# Mutating an antibody Fv against a Campylobacter VRR-NUC protein

The binder covered a largely helical surface of a VRR-NUC domain-containing protein from an unclassified Campylobacter, where hydrophobic side chains lay among polar and charged ones. All structures and outcomes here were computed, and none was tested by experiment.

Target sequence: MMNLKYRLPTEAEEQLAFISWLRLKNIPFNHTANERKTSVYQGRFLKRMGVARGFPDLTIFLPKKVLYVELKRKTGAKITDEQKKWVTLLDELEYAKAKICYGADEAIKFIQENI

Starting Fv, heavy chain (HC) and light chain (LC): VH: EVQLQESGPSLVKPSQTLSLTCSVTGDSVTKNHWSWIRKFPGNKLEYMGYILPDGVTLYHPSLKSRISITRDTSKNQHYLQLSSVTTEDTATYYCANANYDYWGEGTLVTVSA VL: DIVLTQSPATLSVTPGDSVSLSCRASQSVYKNLHWYQQKSHESPRLLIKYISKSVSGIPSRFSGSGSGTDFTLSINSVETEDFGMYFCQQDAGLHPTFGGGTKLEIK

In silico complex, binder last:
């Protein structure tokens, strides 16, 4: 009889769970494609075109406000200075809230508190 | 109108795999989210998992090592498999949509030696 | 998981009585609290969604109220077809959960 081994979800697994919940609830969202493999040259071009490093990966559209979520795994997550700056800035917007959320459960709670 | 019908064996022996089919009519198995729920003796209802339109599954953590939800789009069916069953898995099994406003009739599965 | 505690476990009434069934959540479920009826050998039937929203085809004697963690299903003037099990259900979090149920039975 094999022991059950619990592996903590990766960031991608947490994001998939959260996105699946958004779809179950018919909540509109967009995943900003900030994670690209690119050359140094292409990265400079994207920066000139306005692509900003550290912008939250998920934008959630509620009837009267926009929520920005930077989703991280529950433990061992790294948060860049750019991510912190963006979340702080976006959270200060009048019709928006932003949060760094550790795990899908925390992200879901953040959405529910703002519906 | 959406209709759901469970089918499968009513008796399963301990340590075997319980396998059930949900036949969907009036909707496409790929257009909505579908769920399995079971009702134990004593009227306790337990969510088991979902399958989403893109085929991604969400399982209750207590079942994650034993449960598999799959689908066959050509037959418009989705399936529950629960491995290594014990007598504690004896329940009435339902399929439903994700909002739980359409339920199948339920099928009693008894796990007994 | 979010635990839903229903009380009483059994409620014995005479047709014509008005009753209230309680559901309490272990944490806020916001507005994501729904009520179901299940009669003998039938599948659950949705009665009330989102605390208090009516469902097409459900008699108006059924109503819901509450907020956050404390919820009530009310049946004004119970009819003989109302006897059976009543469950609350939450879908606020990642995993939906159900209450243990209240059996409504004839006195």

Numbering runs sequentially along each chain. Initially, the HC faced target Leu16 to Leu24, while the LC spanned that helix and another carrying Ile108, Gln112 and Glu113. Each trial was built on and compared with the template, the best design up to that point.

## Trial 1

HC histidine 33 to valine was paired with LC asparagine 32 to isoleucine. His33, in CDR-H1, had packed against target Leu24, and Asn32, in CDR-L1, had grazed target Lys25 and Gln112. Adding these mutations should make binding far weaker. The variant had no reliable placement on the target. Both mutations removed polar groups, but their effects could not be separated.

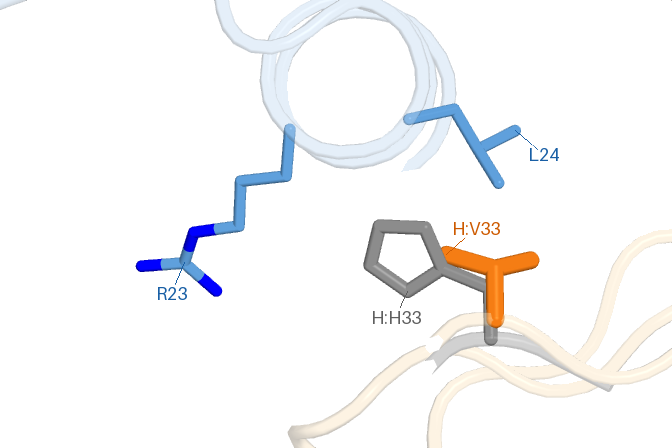
HC histidine 33 to valine is overlaid on the template's pose near target Arg23 and Leu24, with the old side chain gray, the new one orange and target residues blue. These views use one predicted model apiece and draw its polar contacts as dashes; some don't hold up in repeat predictions, and the text doesn't count them.

## Trial 2

CDR-L3 received LC aspartate 91 to glutamate and alanine 92 to tyrosine. Asp91 had held target Lys25 by a salt bridge and a backbone hydrogen bond, and Ala92 had a backbone hydrogen bond to target Gln112. Given these mutations, the variant was expected to fall far short of the template in binding. No dependable pose emerged, leaving the cause unclear.

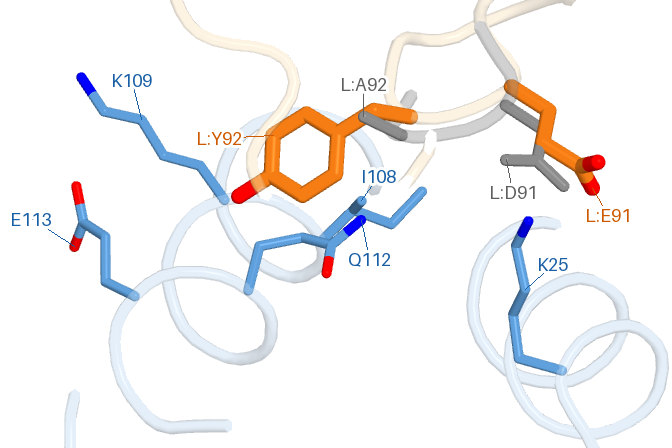
LC aspartate 91 to glutamate and alanine 92 to tyrosine are overlaid near target Lys25, Ile108 and Gln112.

## Trial 3

LC alanine 92 to tyrosine came with LC glycine 93 to lysine. The old residues had made backbone hydrogen bonds to target Gln112 and Trp21, respectively. Seemingly, the variant's predicted affinity was much lower than the template's. Its position was uncertain, so neither enlarged side chain could be singled out.

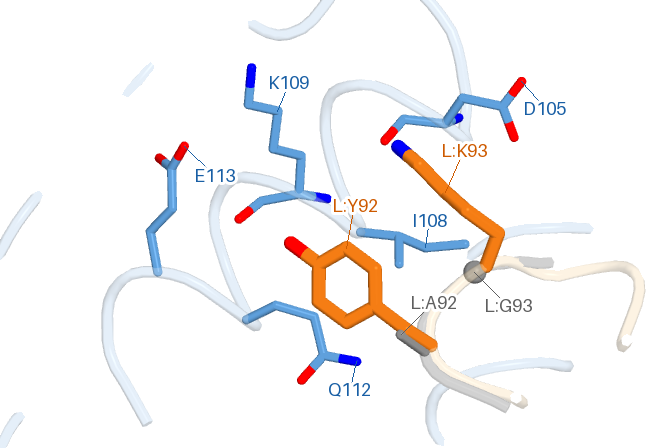
LC alanine 92 to tyrosine and glycine 93 to lysine are overlaid near target Asp105, Ile108 and Gln112.

## Trial 4

HC aspartate 101 to glutamate altered a CDR-H3 residue with no lasting target contact. It appeared to have essentially no effect on predicted binding. Glutamate kept the charge and also stayed clear of the target, which probably explained the indifference. The starting design remained the template.

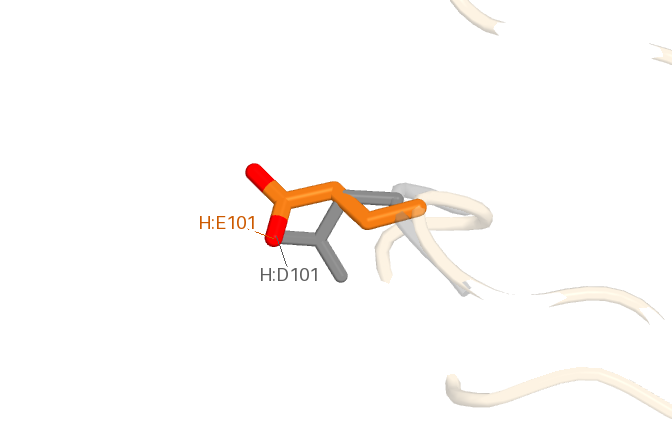
HC aspartate 101 to glutamate is shown, with no target residue near enough to draw.

## Trial 5

This trial combined HC proline 53 to serine, LC tyrosine 30 to phenylalanine and LC aspartate 91 to glutamate. Pro53, in CDR-H2, had no stable contact, Tyr30 had rested on target Gln112 and Glu113, and Asp91 had paired with target Lys25. Judged against the template, the combination conferred improved predicted binding, and it became the new template.

Phe30 extended its packing to target Lys109, Glu91 kept both interactions with Lys25, and Ser53 stayed off the target. HC His33 gained a hydrogen bond to target Asn26, and HC Leu52 moved from target Ser20 to Leu24. HC Asp54 lost its salt bridge to target Arg23, and HC Leu58 left target Ala17. The Fv may have settled more comfortably, though no single mutation could take the credit.

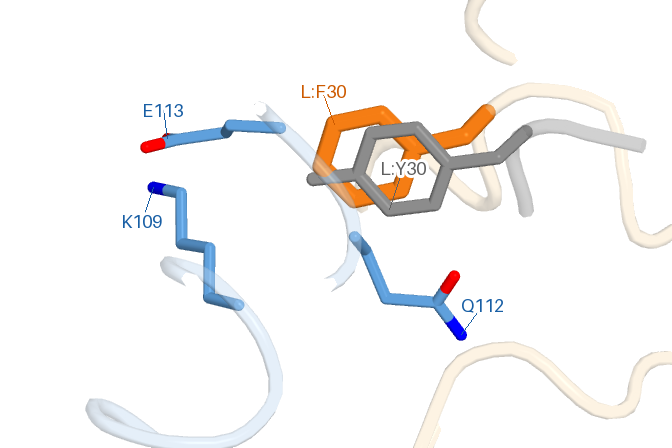
LC tyrosine 30 to phenylalanine is shown beside target Lys109, Gln112 and Glu113.

## Trial 6

CDR-H2 received HC valine 56 to threonine and leucine 58 to isoleucine. Val56 had brushed target Ser20 and Arg23, while Leu58 had packed against Ser20 and Leu24. As I read the prediction, the pair was a gain for binding, and both were carried forward. The contacts were unchanged and did not explain it. Threonine may have suited a partly exposed, polar edge, or isoleucine may have fitted more snugly.

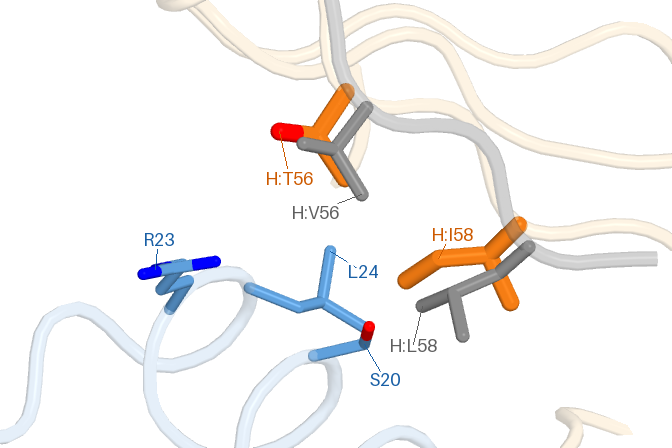
HC valine 56 to threonine and leucine 58 to isoleucine are shown with target Ser20, Arg23 and Leu24.

## Trial 7

The mutations were HC isoleucine 58 to valine, HC tyrosine 100 to phenylalanine and LC glycine 93 to serine. Ile58 had lain against target Ser20 and Leu24, Tyr100 had no steady contact, and Gly93 had its backbone bond to target Trp21. Adding these should make binding much weaker. Val58 only skimmed Ser20, Ser93 only skimmed Trp21 and Ile108, and Phe100 stayed away. Lost packing and a disturbed CDR-L3 backbone were both plausible causes.

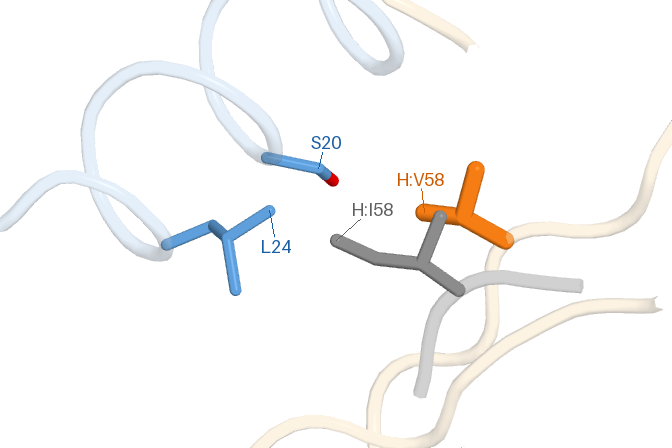
HC isoleucine 58 to valine is shown near target Ser20 and Leu24.

## Trial 8

HC histidine 33 to arginine accompanied LC alanine 92 to isoleucine. His33 had packed on target Leu24 and hydrogen-bonded to Asn26 and the Arg23 backbone, while Ala92 had its bond to target Gln112. Given this pair, the variant was expected to bind far less well than the template. It docked differently, with Arg33 salt-bridged to target Asp81 but near the like-charged Lys84, and Ile92 against target Tyr102. These contacts apparently could not replace the original site.

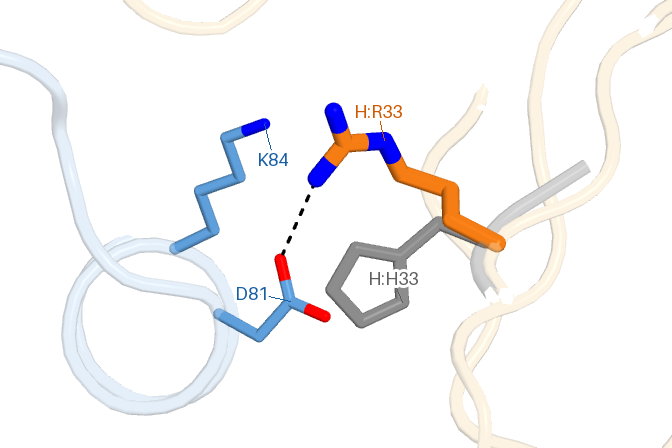
HC histidine 33 to arginine is shown with target Asp81 and Lys84.

## Trial 9

HC threonine 56 to leucine was joined by LC leucine 94 to valine. Thr56 had lightly touched target Ser20 and Arg23, and Leu94 had packed against target Ala17 and Ile108. Seemingly, predicted affinity was lower than the template's. Leu56 added no packing, and Val94 kept Ile108 but lost Ala17. Valine was perhaps too short to span the helices, although it was not tested alone.

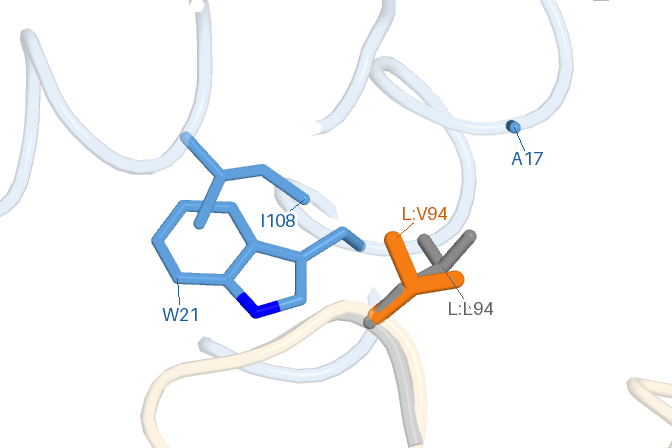
LC leucine 94 to valine is shown among target Ala17, Trp21 and Ile108.

## Trial 10

LC asparagine 32 to lysine came with LC alanine 92 to leucine. Both old residues had hydrogen-bonded to target Gln112, Ala92 by a backbone bond. The pair appeared to impair predicted binding severely. No trustworthy pose was found. Altering both partners of Gln112 may have disrupted the fit around it.

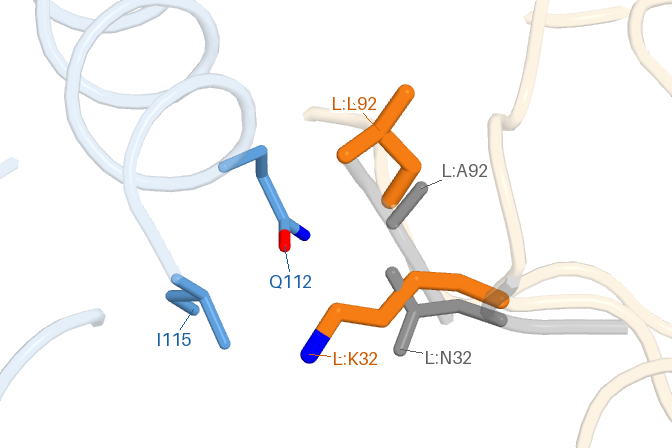
LC asparagine 32 to lysine and alanine 92 to leucine are overlaid near target Gln112 and Ile115.

## Trial 11

LC glycine 93 to lysine was tried alone, at the position with the backbone bond to target Trp21. Judged against the template, it conferred diminished predicted binding. Lys93 packed against target Asp105 and formed a salt bridge with it, but the Trp21 bond disappeared, as did LC Glu91's backbone bond to target Lys25. The loop may have needed glycine's small size or flexibility more than an extra charge pair.

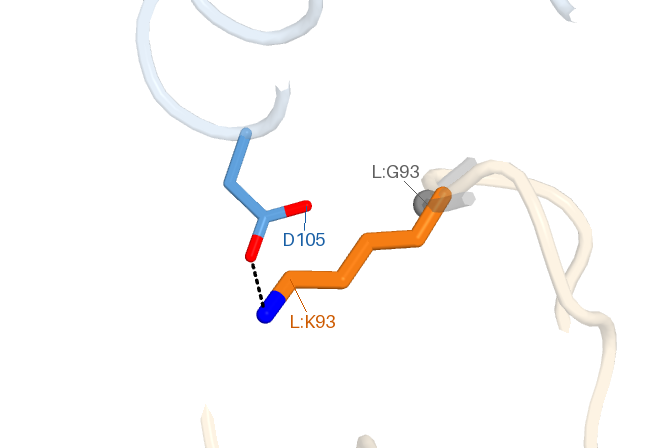
LC glycine 93 to lysine is shown beside target Asp105.

## Trial 12

LC alanine 92 to tyrosine was tried alone. Alanine had offered only its backbone bond to target Gln112. To my eye, the mutation was a predicted gain for binding, and it joined the template.

Tyr92 kept that bond, took over the backbone bond to target Trp21 from LC Gly93, and packed against target Ile108 and Gln112. LC Leu94 also reached target Ser20. The ring probably covered surface that alanine had left bare. The same mutation had fared badly in trials 2 and 3, so its value apparently depended on the surrounding sequence.

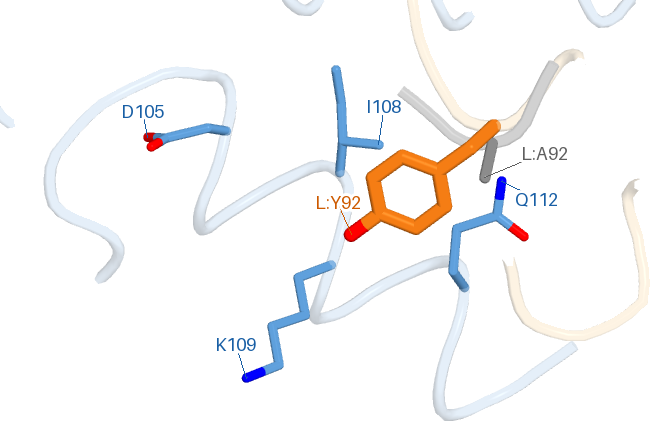
LC alanine 92 to tyrosine is shown with target Asp105, Ile108, Lys109 and Gln112.

## Trial 13

LC asparagine 32 to glycine removed a side chain that had hydrogen-bonded to target Gln112. Adding this mutation should make binding far weaker. Gly32 made no lasting contact, and LC Phe30 lost Gln112. LC Tyr92 gained target Lys109 but gave up its Ile108 packing and Trp21 bond. Asn32 thus seemed to position its aromatic neighbors as well as supply a hydrogen bond.

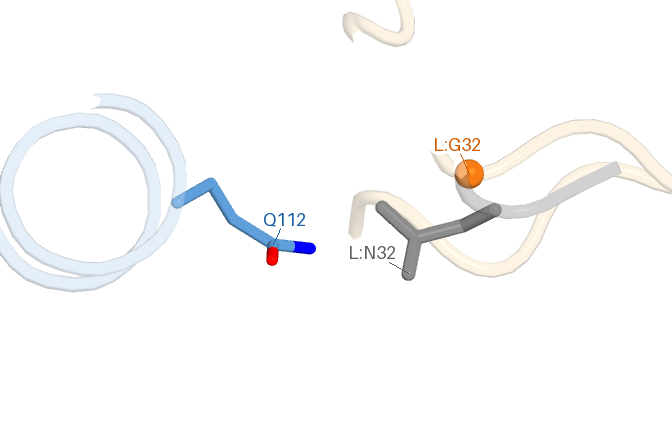
LC asparagine 32 to glycine is shown near target Gln112.

## Trial 14

HC histidine 33 to isoleucine was combined with HC isoleucine 58 to histidine. His33 had engaged target Arg23, Leu24 and Asn26, and Ile58 had covered target Ser20 and Leu24. Given these mutations, the variant was expected to trail the template by a wide margin. In a different pose, Ile33 still packed on Leu24 but made no hydrogen bonds, and His58 had no steady contact. Polar and greasy side chains were probably not interchangeable here.

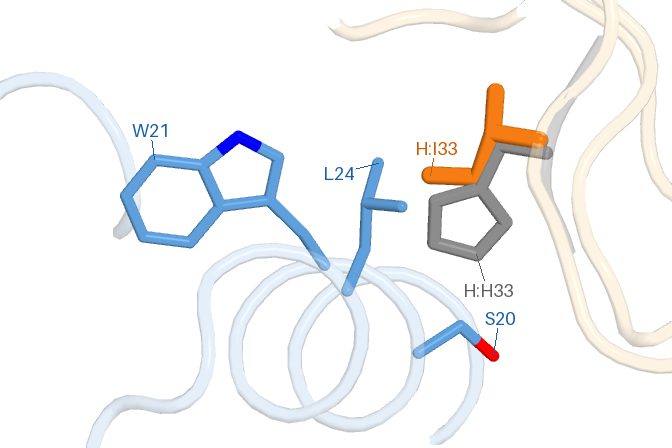
HC histidine 33 to isoleucine is shown with target Ser20, Trp21 and Leu24.

## Trial 15

HC leucine 52 to proline replaced a CDR-H2 residue that had packed against target Leu24. Seemingly, predicted affinity was far below the template's. The variant could not be placed reliably. Proline has less reach and restricts the backbone, so it may have both uncovered Leu24 and distorted the loop.

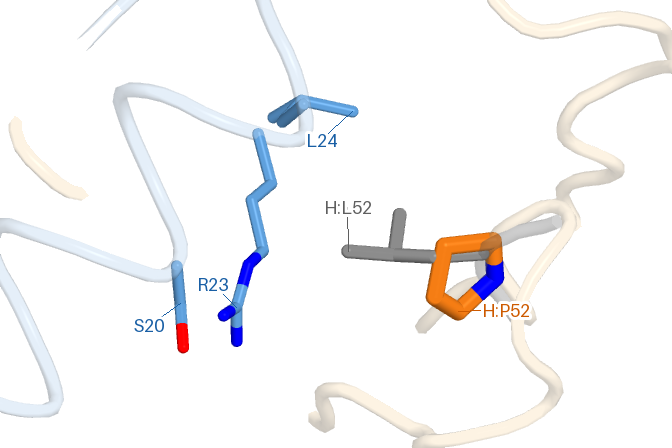
HC leucine 52 to proline is overlaid near target Ser20, Arg23 and Leu24.

## Trial 16

HC alanine 98 to isoleucine came with LC asparagine 32 to leucine. Ala98, in CDR-H3, had grazed target Leu24, and Asn32 had bonded to target Gln112. The pair appeared to impair predicted binding greatly. No convincing pose resulted. Leucine resembles asparagine in size but cannot make its side-chain hydrogen bond, though crowding by Ile98 may also have contributed.

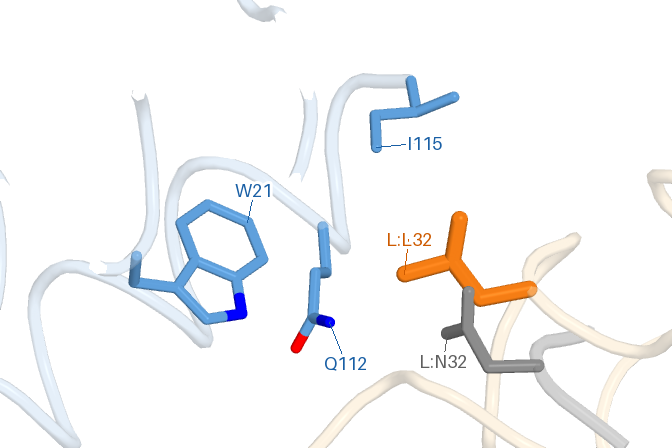
LC asparagine 32 to leucine is shown near target Trp21, Gln112 and Ile115.

## Trial 17

LC leucine 94 to tryptophan enlarged a residue nestled against target Ala17, Ser20 and Trp21. Judged against the template, it conferred sharply diminished predicted binding. Trp94 touched Ala17, Trp21, Ala104, Asp105 and Ile108, but the Fv shifted. LC Phe30 left target Gln112, LC Asn32 switched to that residue's backbone, and LC Glu91 moved its backbone bond from Lys25 to Gln112. HC Leu52 gained target Ser20. The bulky ring likely pushed the other contacts out of register.

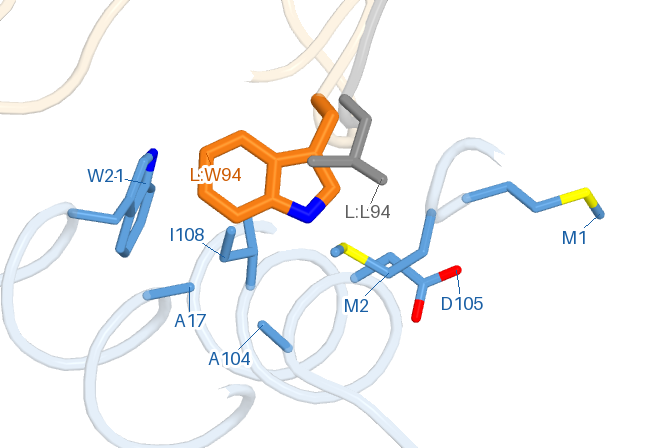
LC leucine 94 to tryptophan is shown among target Ala17, Trp21, Ala104, Asp105 and Ile108.

## Trial 18

HC isoleucine 58 to valine was paired with LC glycine 93 to aspartate. Ile58 had packed against target Ser20 and Leu24, while Gly93 now only brushed target Trp21, Leu24 and Lys25. The way I saw it, the pair was a large predicted loss for binding. The pose was unresolved. As in trial 7, shortening position 58 and adding a side chain at 93 could each have been responsible.

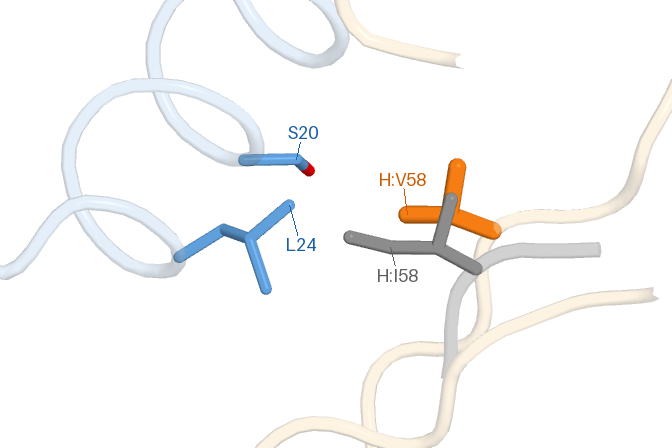
HC isoleucine 58 to valine is overlaid near target Ser20 and Leu24.

## The resulting design

The best design was that of trial 12, carrying HC Ser53, Thr56 and Ile58 with LC Phe30, Glu91 and Tyr92. It was predicted to bind far better than the start, with moderate confidence in the modelled interface.

Final sequence: VH: EVQLQESGPSLVKPSQTLSLTCSVTGDSVTKNHWSWIRKFPGNKLEYMGYILSDGTTIYHPSLKSRISITRDTSKNQHYLQLSSVTTEDTATYYCANANYDYWGEGTLVTVSA VL: DIVLTQSPATLSVTPGDSVSLSCRASQSVFKNLHWYQQKSHESPRLLIKYISKSVSGIPSRFSGSGSGTDFTLSINSVETEDFGMYFCQQEYGLHPTFGGGTKLEIK

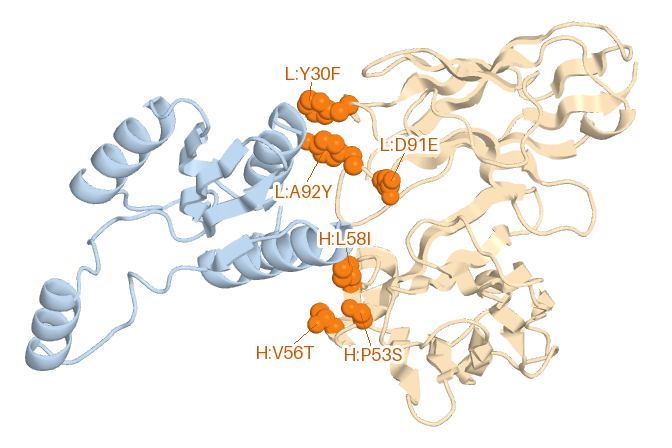
The whole final complex is shown with the target pale blue, the binder pale orange and side chains differing from the start as orange spheres.

## What this target wants

The predictions favored surrounding target Leu24 with HC His33, Tyr50, Leu52 and Ile58, where histidine also supplied hydrogen bonds to Asn26 and the Arg23 backbone. They favored an acid at LC 91 for target Lys25, and leucine at LC 94 against Ala17, Ser20 and Trp21. On the other helix, they favored LC Asn32 bonded to Gln112, supported by aromatic rings at LC 30 and 92 covering Ile108, Gln112 and Glu113.

The predictions disfavored proline at HC 52, tryptophan at LC 94, and replacing LC Asn32 or Gly93. Variants that replaced HC His33 or shortened HC Ile58 or LC Leu94 also fared poorly, though always alongside other mutations. New salt bridges and extra packing were no help in the models when they came at the cost of the existing fit across both helices.